A binder for the Corynebacterium cell filamentation protein Fic faces a mixed chemical problem. The site is mostly helical, with greasy leucines and valines lying between glutamines and charged glutamates. A nanobody has to cover the hydrocarbon without stranding the polar groups away from water or a partner.

Target sequence: MGFPSLSGEQLLIIADVFCAEYDVDVADFSALYAAASVTRAQFSGIRVHTPDTVGPALAATIIKLAPLTDRNAEFSEQVLLVYQAYLELFG

Starting nanobody: QLQLVESGGGLVQAGGSLRLSCTASGSADVMGWFRQGPGKEREFVASIVVPRGKTYYADSVKGRFTISRDNAKNTLYLQMNSLKSEDTAVYYCAAADLSGPAMGSSHWGKGTRVTVSS

Predicted complex (target, then binder):
């Protein structure tokens, strides 16, 4: 099933907006890029997630990897909403 | 800056219904509800993508809650049926925009309390 993925660069843009608003910083850029890769995850050439499960999976991964200095739970919520809109507008 | 004001919270018995409202001062690309129960982390409840009306629900509320939007009133609704004690929480309205060349910011209301008694 085809749907847009989120690049690490796109996730960094969301992070920059969030960090400026909430006065936090990115602590681990590798974690941020790793989290974004969840939206492209495949097993034997088949996407692991569906359009309905990929957002929650990305949010959960952000919480687990904690790419920001603080407020990773809040960041994950913003990312979930933004990505859900992105999926519909560009999918 | 987008302002979001929730209303409709209250005390309700298990099995009952409530409808939450969220009035927005402007438009957004996606609107939704999150909730935070006593001693718990805030969690996603439901969202609606404004232009096309696609909805998303957490598994714990599917079939019981319905999200909708009245574009004329710029108001988001959450109809909550078959309420359970685990639905007790402060419910927050949220919105996000895909403004500028990249993914945009989010906005949050102050919350409205829902208490479900057994």
């Amino acid at each position: 099933m085809g749907f847009p993925s989120l690049s690490g660069e796109q996730l960094l843009i969301i992070a920059d907006v969030f960090c400026a608003e909430y006065d936090v910083d990115v602590a681990d850029f590798s974690a941020l890029y790793a989290a974004a890769s969840v939206t492209r995850a495949q097993f034997s050439g088949i996407r692991v997630h569906t359009p309905d499960t990929v957002g929650p999976a990305l949010a959960a991964t952000i919480i687990k990897l904690a790419p920001l200095t603080d407020r990773n739970a809040e960041f994950s919520e913003q990312v979930l909403l933004v990505y859900q809109a992105y999926l519909e507008l560009f999918g | 800056q987008l302002q979001l004001v929730e209303s409709g919270g209250g005390l309700v018995q298990a099995g009952g219904s409530l409808r939450l409202s969220c009035t927005a001062s402007g438009s957004a690309d996606v609107m939704g509800w999150f909730r935070q129960g006593p001693g718990k982390e805030r969690e996603f409840v439901a969202s609606i993508v404004v232009p096309r009306g696609k909805t998303y629900y957490a598994d714990s509320v599917k079939g019981r809650f319905t999200i909708s939007r009245d574009n004329a009133k710029n108001t988001l609704y959450l109809q909550m049926n078959s309420l359970k004690s685990e639905d007790t929480a402060v419910y927050y309205c949220a919105a996000a925009d895909l403004s500028g060349p990249a993914m945009g910011s989010s906005h949050w209301g102050k919350g409205t309390r829902v208490t479900v008694s057994s």

All structures and outcomes here are computed rather than measured, with each effect judged by comparing the scores of predicted interfaces. Residues are numbered sequentially along each chain, not by an antibody scheme, and belong to the nanobody unless marked as the target's. Each round modifies the current lead, initially the starting design.

What happens on changing serine 105 to glutamine and serine 106 to tyrosine? Ser105 grazes target Val17, Glu21 and Gln78, while Ser106 hydrogen-bonds to that glutamine.

Result: The variant ranks lower, with no reliable binding pose. Losing the hydrogen bond or adding bulk could be responsible.

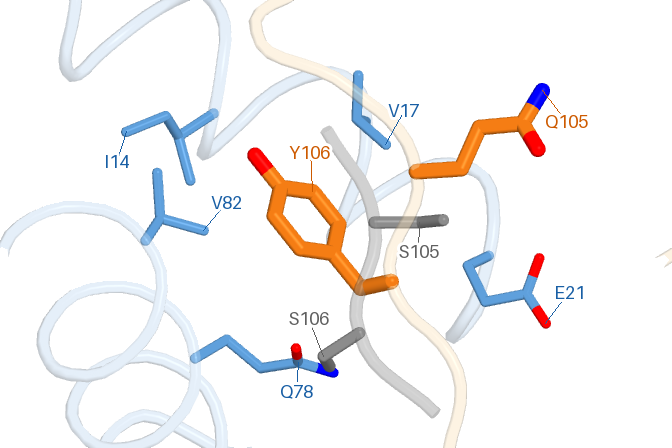
Serine 105 to glutamine and serine 106 to tyrosine near target Glu21 and Gln78, with old side chains gray, new ones orange and target residues blue. In every panel, a dashed line is a polar contact in that particular model; the text counts only contacts that most of the models share.

How about methionine 103 to phenylalanine with serine 105 to tyrosine? Both original residues make only glancing contacts, Met103 with target Ile13, Ile14 and Val17.

Result: The modelled interaction gets weaker. The nanobody cannot be placed confidently, so neither ring can be singled out.

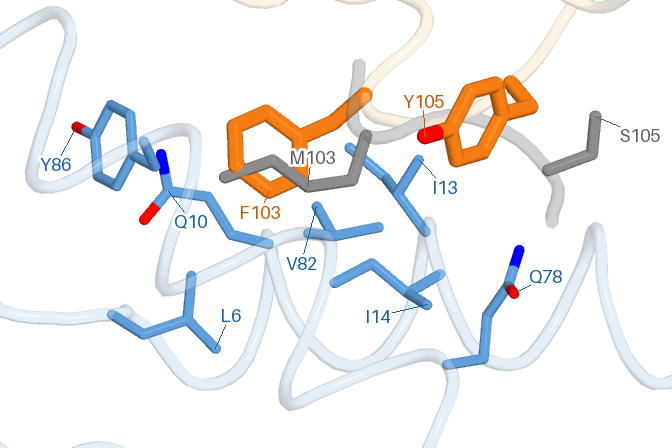
Methionine 103 to phenylalanine and serine 105 to tyrosine, with target Ile13, Ile14 and Gln78.

What if methionine 103 to phenylalanine comes instead with alanine 102 to leucine? Ala102 has no consistent target contact.

Result: This pair ranks higher and becomes the current lead. Phe103 rests against target Ile13, Leu102 finds no steady partner, and Asp29 now meets target Leu89. The ring plausibly suits this hydrophobic patch, though leucine may contribute indirectly.

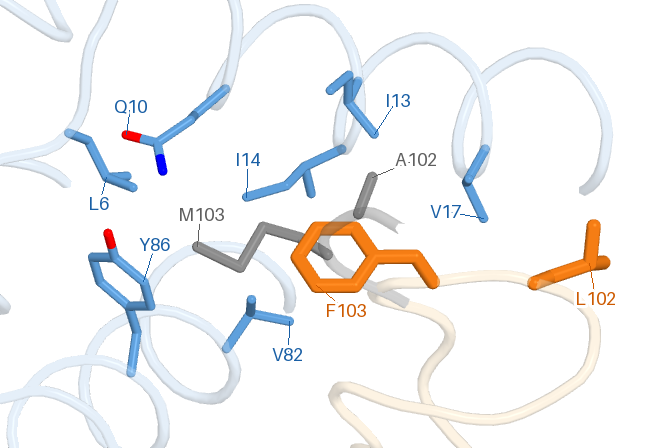
Alanine 102 to leucine and methionine 103 to phenylalanine, with target Ile13, Ile14 and Val17.

What follows from changing proline 51 to serine and lysine 54 to arginine? Pro51 lies against target Leu89, while Lys54 forms a salt bridge with target Asp52 and touches target Glu88.

Result: The pair is predicted to improve binding, and both substitutions are kept. Arg54 retains lysine's contacts, and Ser51 only skims target Leu89. Neighbouring Arg52 now reaches that leucine and gains a salt bridge to target Glu88, perhaps because removing proline lets the loop adjust.

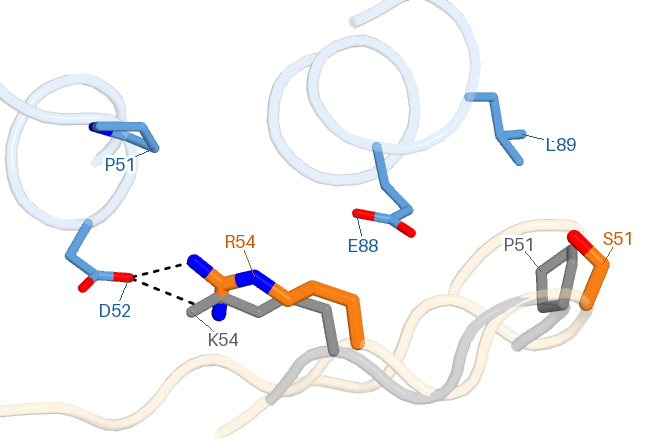
Proline 51 to serine and lysine 54 to arginine, with target Asp52, Glu88 and Leu89.

How do serine 47 to threonine and phenylalanine 103 to tyrosine fare? Ser47 hydrogen-bonds to target Gln84, and Phe103 contacts target Ile13.

Result: The design ranks far lower and lacks a dependable pose. The extra methyl might crowd a hydrogen bond, or the hydroxyl might suit a greasy patch poorly.

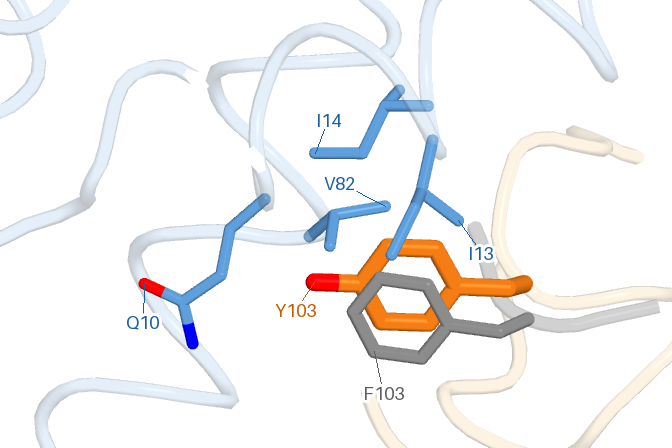
Phenylalanine 103 to tyrosine, with target Gln10, Ile13 and Ile14.

What about arginine 52 to methionine plus arginine 54 to lysine? These arginines pair with target Glu88 and Asp52 respectively, and Arg52 also hydrogen-bonds to the glutamate's backbone.

Result: The modelled interaction gets much weaker, and no convincing pose emerges. Uncharged methionine cannot replace a salt bridge, a possible reason, although two things change at once.

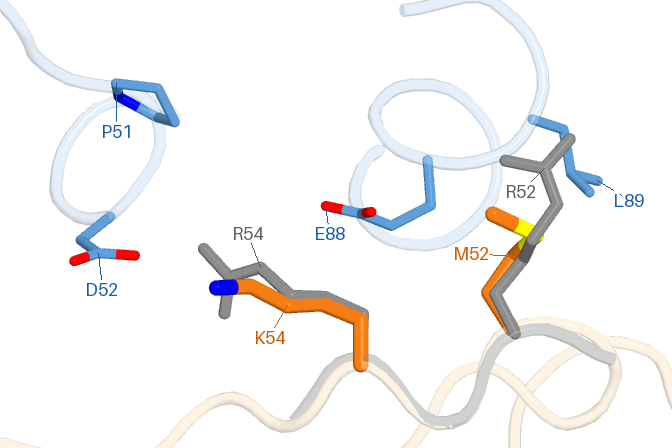
Arginine 52 to methionine and arginine 54 to lysine, with target Asp52 and Glu88.

What does arginine 54 to lysine do alone, at its contact with target Asp52 and Glu88?

Result: It is inferior by the score. Lysine keeps both contacts, though Phe34 loses target Leu80. Arginine's broader charged group may engage the acids better. The milder setback suggests that replacing Arg52 matters in the previous round.

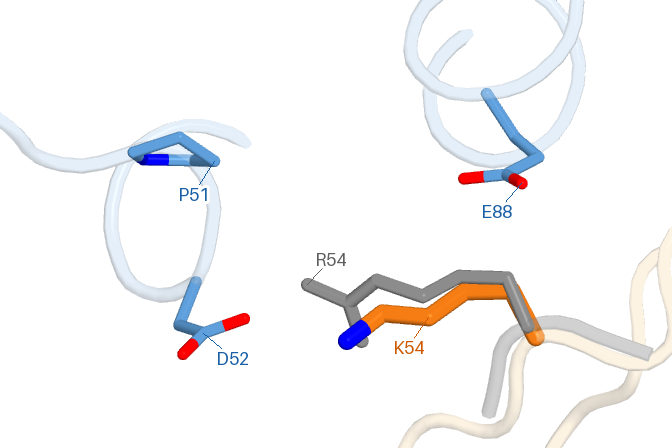
Arginine 54 to lysine, with target Pro51, Asp52 and Glu88.

Where does arginine 54 to tyrosine land when combined with alanine 96 to isoleucine? Arg54 bridges to target Asp52, and Ala96 lightly touches target Leu81 and Val82.

Result: It ranks far below the current lead, without a trustworthy pose. Lost charge and crowding against the helix are both plausible causes.

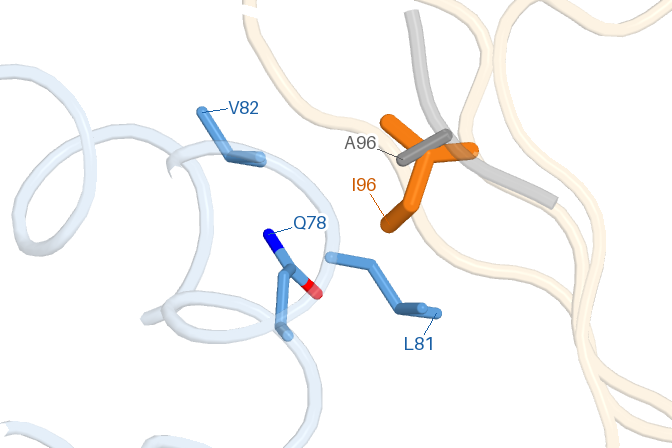
Alanine 96 to isoleucine, with target Gln78, Leu81 and Val82.

What comes of tyrosine 56 to leucine and serine 105 to asparagine? Tyr56 leans on target Gln84 and hydrogen-bonds to its backbone, while Ser105 brushes target Val17 and Gln78.

Result: The pair is predicted to impair binding greatly. Its pose is uncertain, but leucine lacks the hydroxyl for that hydrogen bond, which may contribute.

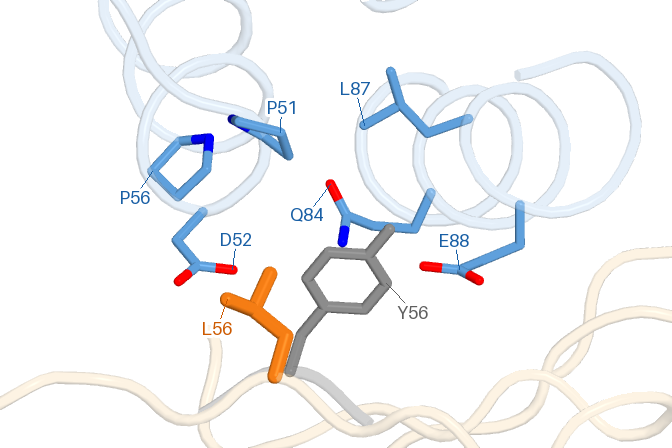
Tyrosine 56 to leucine, with target Gln84, Leu87 and Glu88.

How does the lead respond to leucine 102 to isoleucine and serine 105 to proline? Leu102 has no stable contact, and Ser105 just reaches target Val17 and Gln78.

Result: The variant is far inferior by the score and has no settled pose. Contacts explain little here, though proline could distort the loop by restricting its backbone.

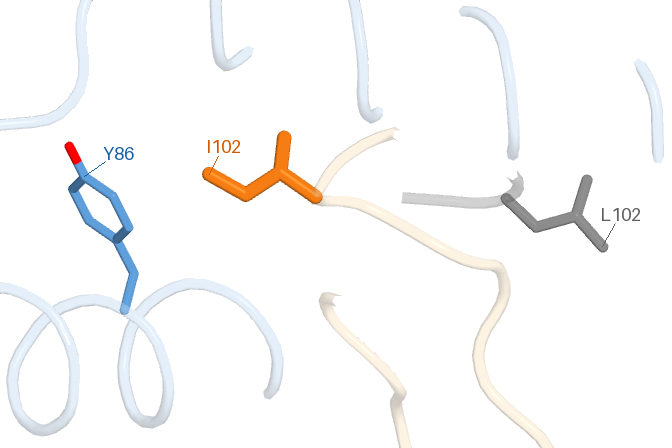
Leucine 102 to isoleucine, overlaid on the earlier design's pose, with target Tyr86.

What is the effect of one added methyl, glycine 104 to alanine? The Gly104 backbone hydrogen-bonds to target Gln78.

Result: The modelled interaction weakens. The hydrogen bond survives, so the contacts give no explanation. The loop may favor a backbone shape that glycine adopts more easily.

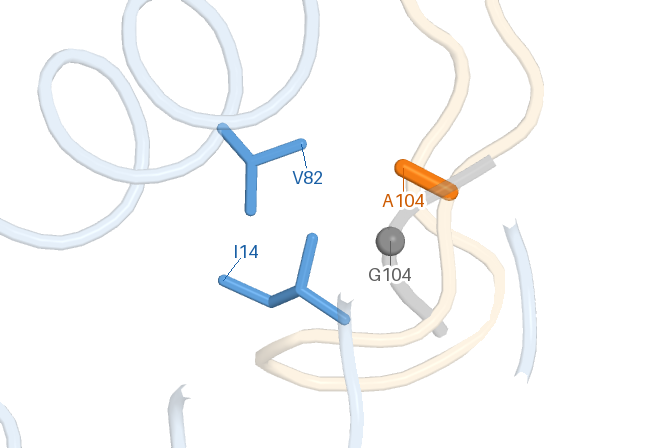
Glycine 104 to alanine, with target Ile14 and Val82.

What about serine 105 to arginine together with serine 106 to methionine? Ser105 sits at the fringe of the interface, and Ser106 hydrogen-bonds to target Gln78.

Result: The modelled interaction gets stronger, making this the current lead. Met106 gives up the hydrogen bond but lies across target Glu77, Gln78 and Leu81, while Arg105 only grazes target Val17, Glu21 and Gln78. Broader packing by flexible methionine may help, as may a positive charge near a glutamate.

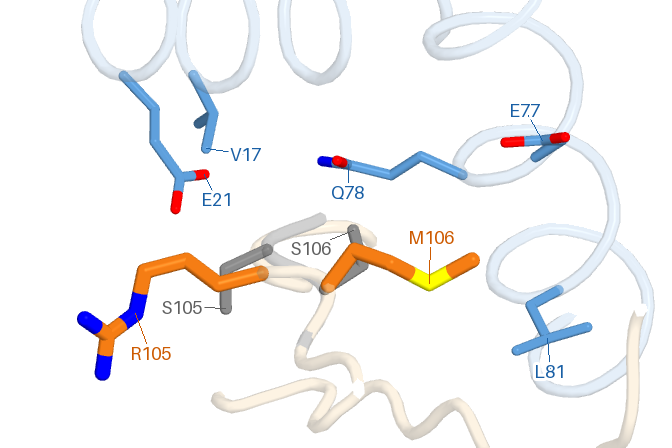
Serine 105 to arginine and serine 106 to methionine, with target Glu21, Glu77, Gln78 and Leu81.

How does leucine 102 to isoleucine fare by itself? In this lead, Leu102 makes faint contact with target Ile13.

Result: The ranking is essentially unchanged, and leucine stays. Ile102 settles against target Val17 without evident benefit. This tolerance points toward proline as the problem in the earlier pairing, although the surrounding sequence differs.

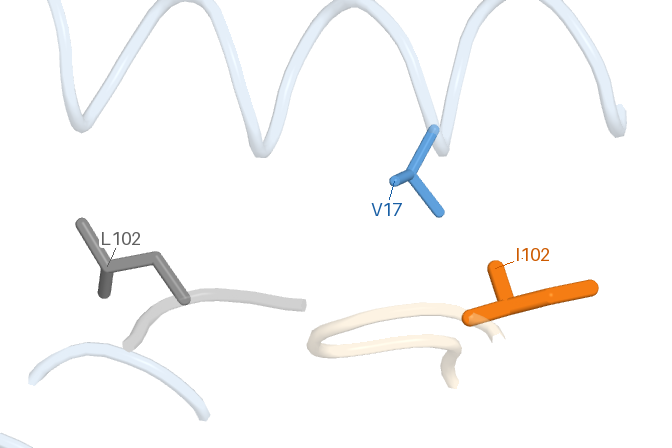
Leucine 102 to isoleucine, with the old binder overlaid on the new pose beside target Val17.

What if arginine 54 to tyrosine accompanies alanine 94 to leucine? Arg54 contacts target Asp52 and Glu88, while Ala94 scarcely reaches target Leu81.

Result: Predicted binding is much impaired, and the pose is unresolved. Both Tyr54 variants fare badly, consistent with a need for the salt bridge, but each also enlarges an alanine.

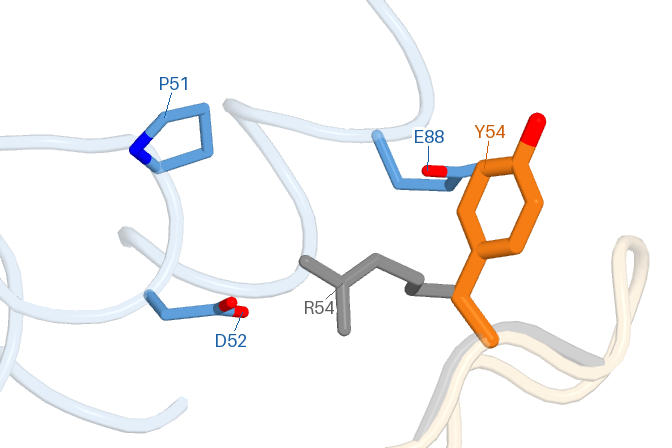
Arginine 54 to tyrosine, overlaid on the earlier design's pose, with target Asp52 and Glu88.

What happens with alanine 96 to leucine and methionine 106 to serine? Ala96 skims target Val82, and Met106 spans target Glu77, Gln78 and Leu81.

Result: This design ranks much lower. Leu96 presses against target Leu81 and Val82, and Ser106 hydrogen-bonds to target Gln78. However, Val30 loses target Leu81, and Asp29 and Val49 lose target Leu89. Leucine may displace its neighbours just as methionine's packing disappears.

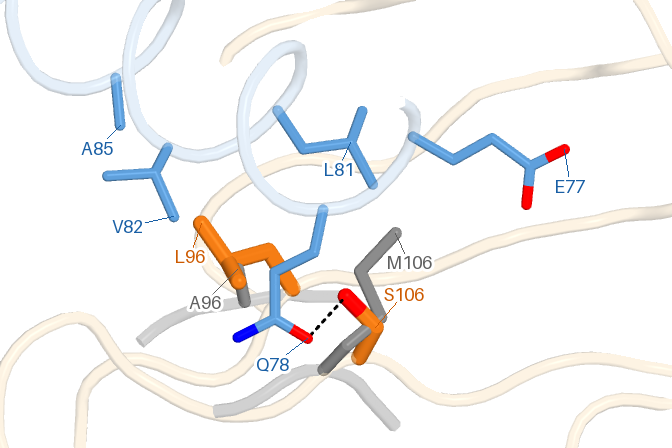
Alanine 96 to leucine and methionine 106 to serine, with target Gln78, Leu81 and Val82.

How do alanine 95 to valine and glycine 104 to serine compare with the lead? Ala95 brushes target Leu81, and Gly104 makes its backbone bond to target Gln78.

Result: The modelled interaction gets far weaker. That bond disappears, Val95 has no steady contact, and packing against target Val82 and Leu89 thins elsewhere. Either substitution could be shifting the loop.

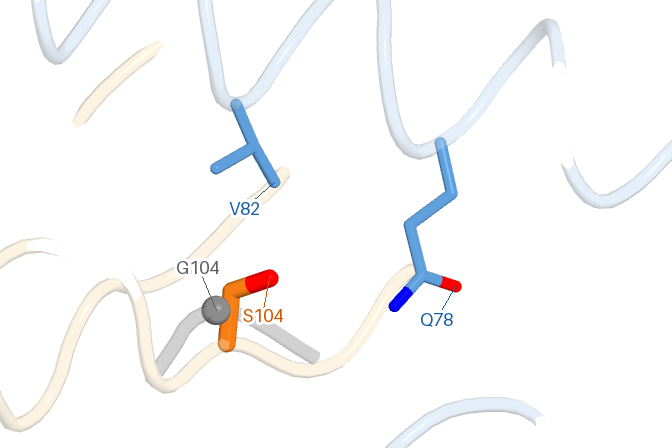
Glycine 104 to serine, with target Gln78 and Val82.

What about leucine 98 to isoleucine with glycine 104 to threonine? Leu98 covers target Val82, Ala85 and Tyr86, further along the helix from Gly104's partner, target Gln78.

Result: The pair is inferior by the score. Ile98 trades target Tyr86 for Phe90, and Thr104 touches target Val82 but loses the backbone bond. Every variant replacing Gly104 ranks lower, suggesting that its small size or flexibility matters.

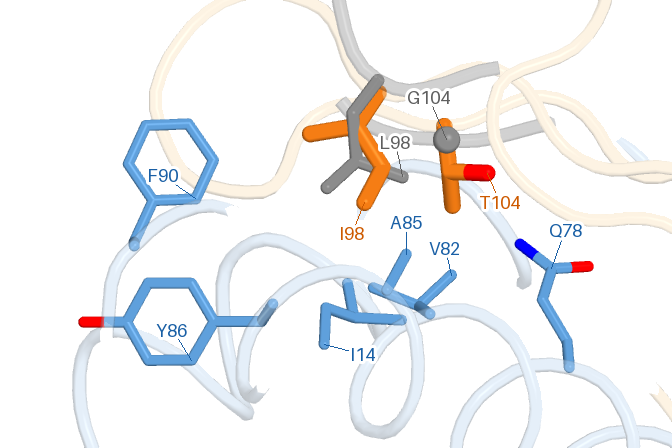
Leucine 98 to isoleucine and glycine 104 to threonine, with target Gln78, Val82, Tyr86 and Phe90.

Where do serine 47 to valine and leucine 98 to methionine leave the design? Ser47 hydrogen-bonds to target Gln84, and Leu98 sits against target Val82, Ala85 and Tyr86.

Result: It ranks far lower, with no credible placement. Valine, like threonine earlier, branches close to the backbone and may crowd position 47, but neither is tested alone.

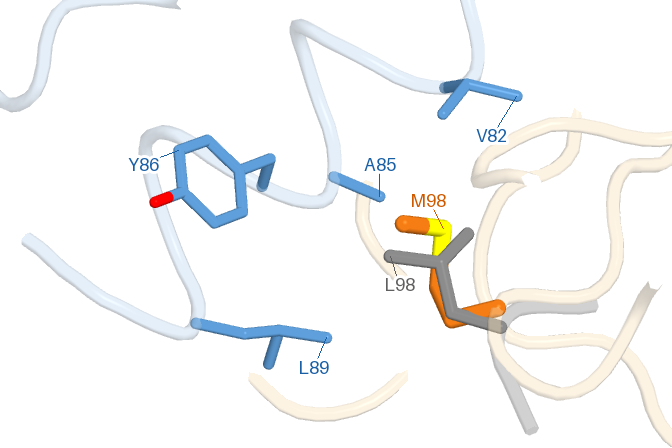
Leucine 98 to methionine, overlaid on the earlier design's pose, with target Val82, Ala85 and Tyr86.

What does valine 30 to isoleucine do? Val30 nestles against target Leu81 and Ala85.

Result: The substitution is superior by the score and is kept. Ile30 holds both contacts and adds target Gln84, whose backbone gains a hydrogen bond from Tyr56. The extra carbon probably fills spare room along the helix.

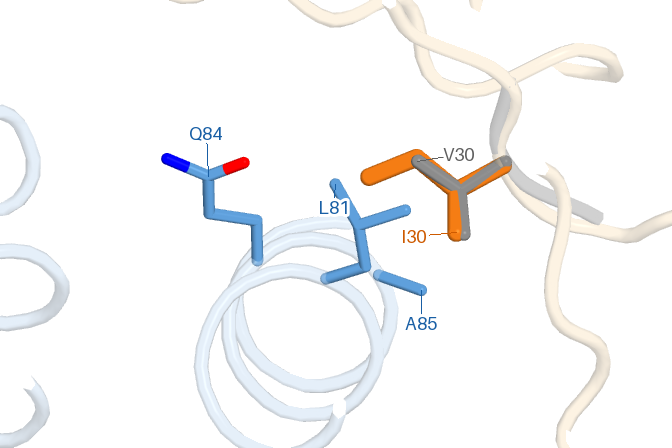
Valine 30 to isoleucine, with target Leu81, Gln84 and Ala85.

This last variant is the best overall, ranking far above the start with a confidently predicted interface. It carries Ile30, Ser51, Arg54, Leu102, Phe103, Arg105 and Met106.

Final nanobody: QLQLVESGGGLVQAGGSLRLSCTASGSADIMGWFRQGPGKEREFVASIVVSRGRTYYADSVKGRFTISRDNAKNTLYLQMNSLKSEDTAVYYCAAADLSGPLFGRMHWGKGTRVTVSS

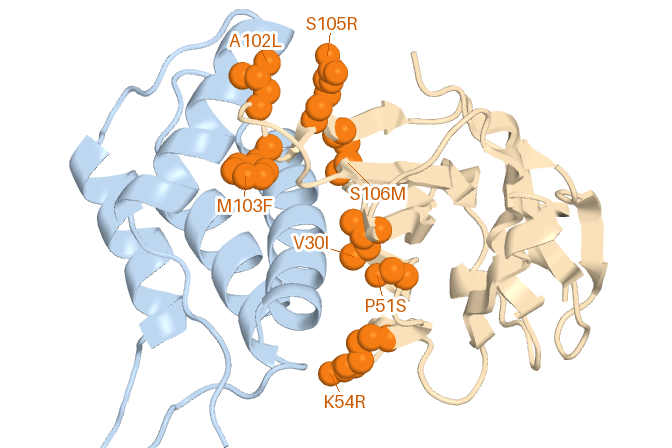
The final complex, with the target pale blue, the binder pale orange and side chains that differ from the start as orange spheres.

The predictions favor a binder that covers the target helix from Glu77 to Phe90 with hydrophobic side chains, here Ile30, Phe34, Phe44, Val49, Leu98, Met106 and Trp108, while Phe103 reaches target Ile13. Around that core, they favor positive charges facing the acids: Arg42, Arg52 and Arg54 pair with target Glu77, Glu88 and Asp52 respectively. Ser47 and Tyr56 supply hydrogen bonds to target Gln84, and the Gly104 backbone supplies one to target Gln78.

The clearest preferences, each tested alone, are isoleucine over valine at 30, arginine over lysine at 54 and glycine over alanine at 104, while 102 accepts leucine or isoleucine. With less certainty, the paired substitutions argue against removing the charges at 52 and 54, replacing Ser47 or Tyr56, putting proline at 105, or enlarging the alanines at 94 to 96.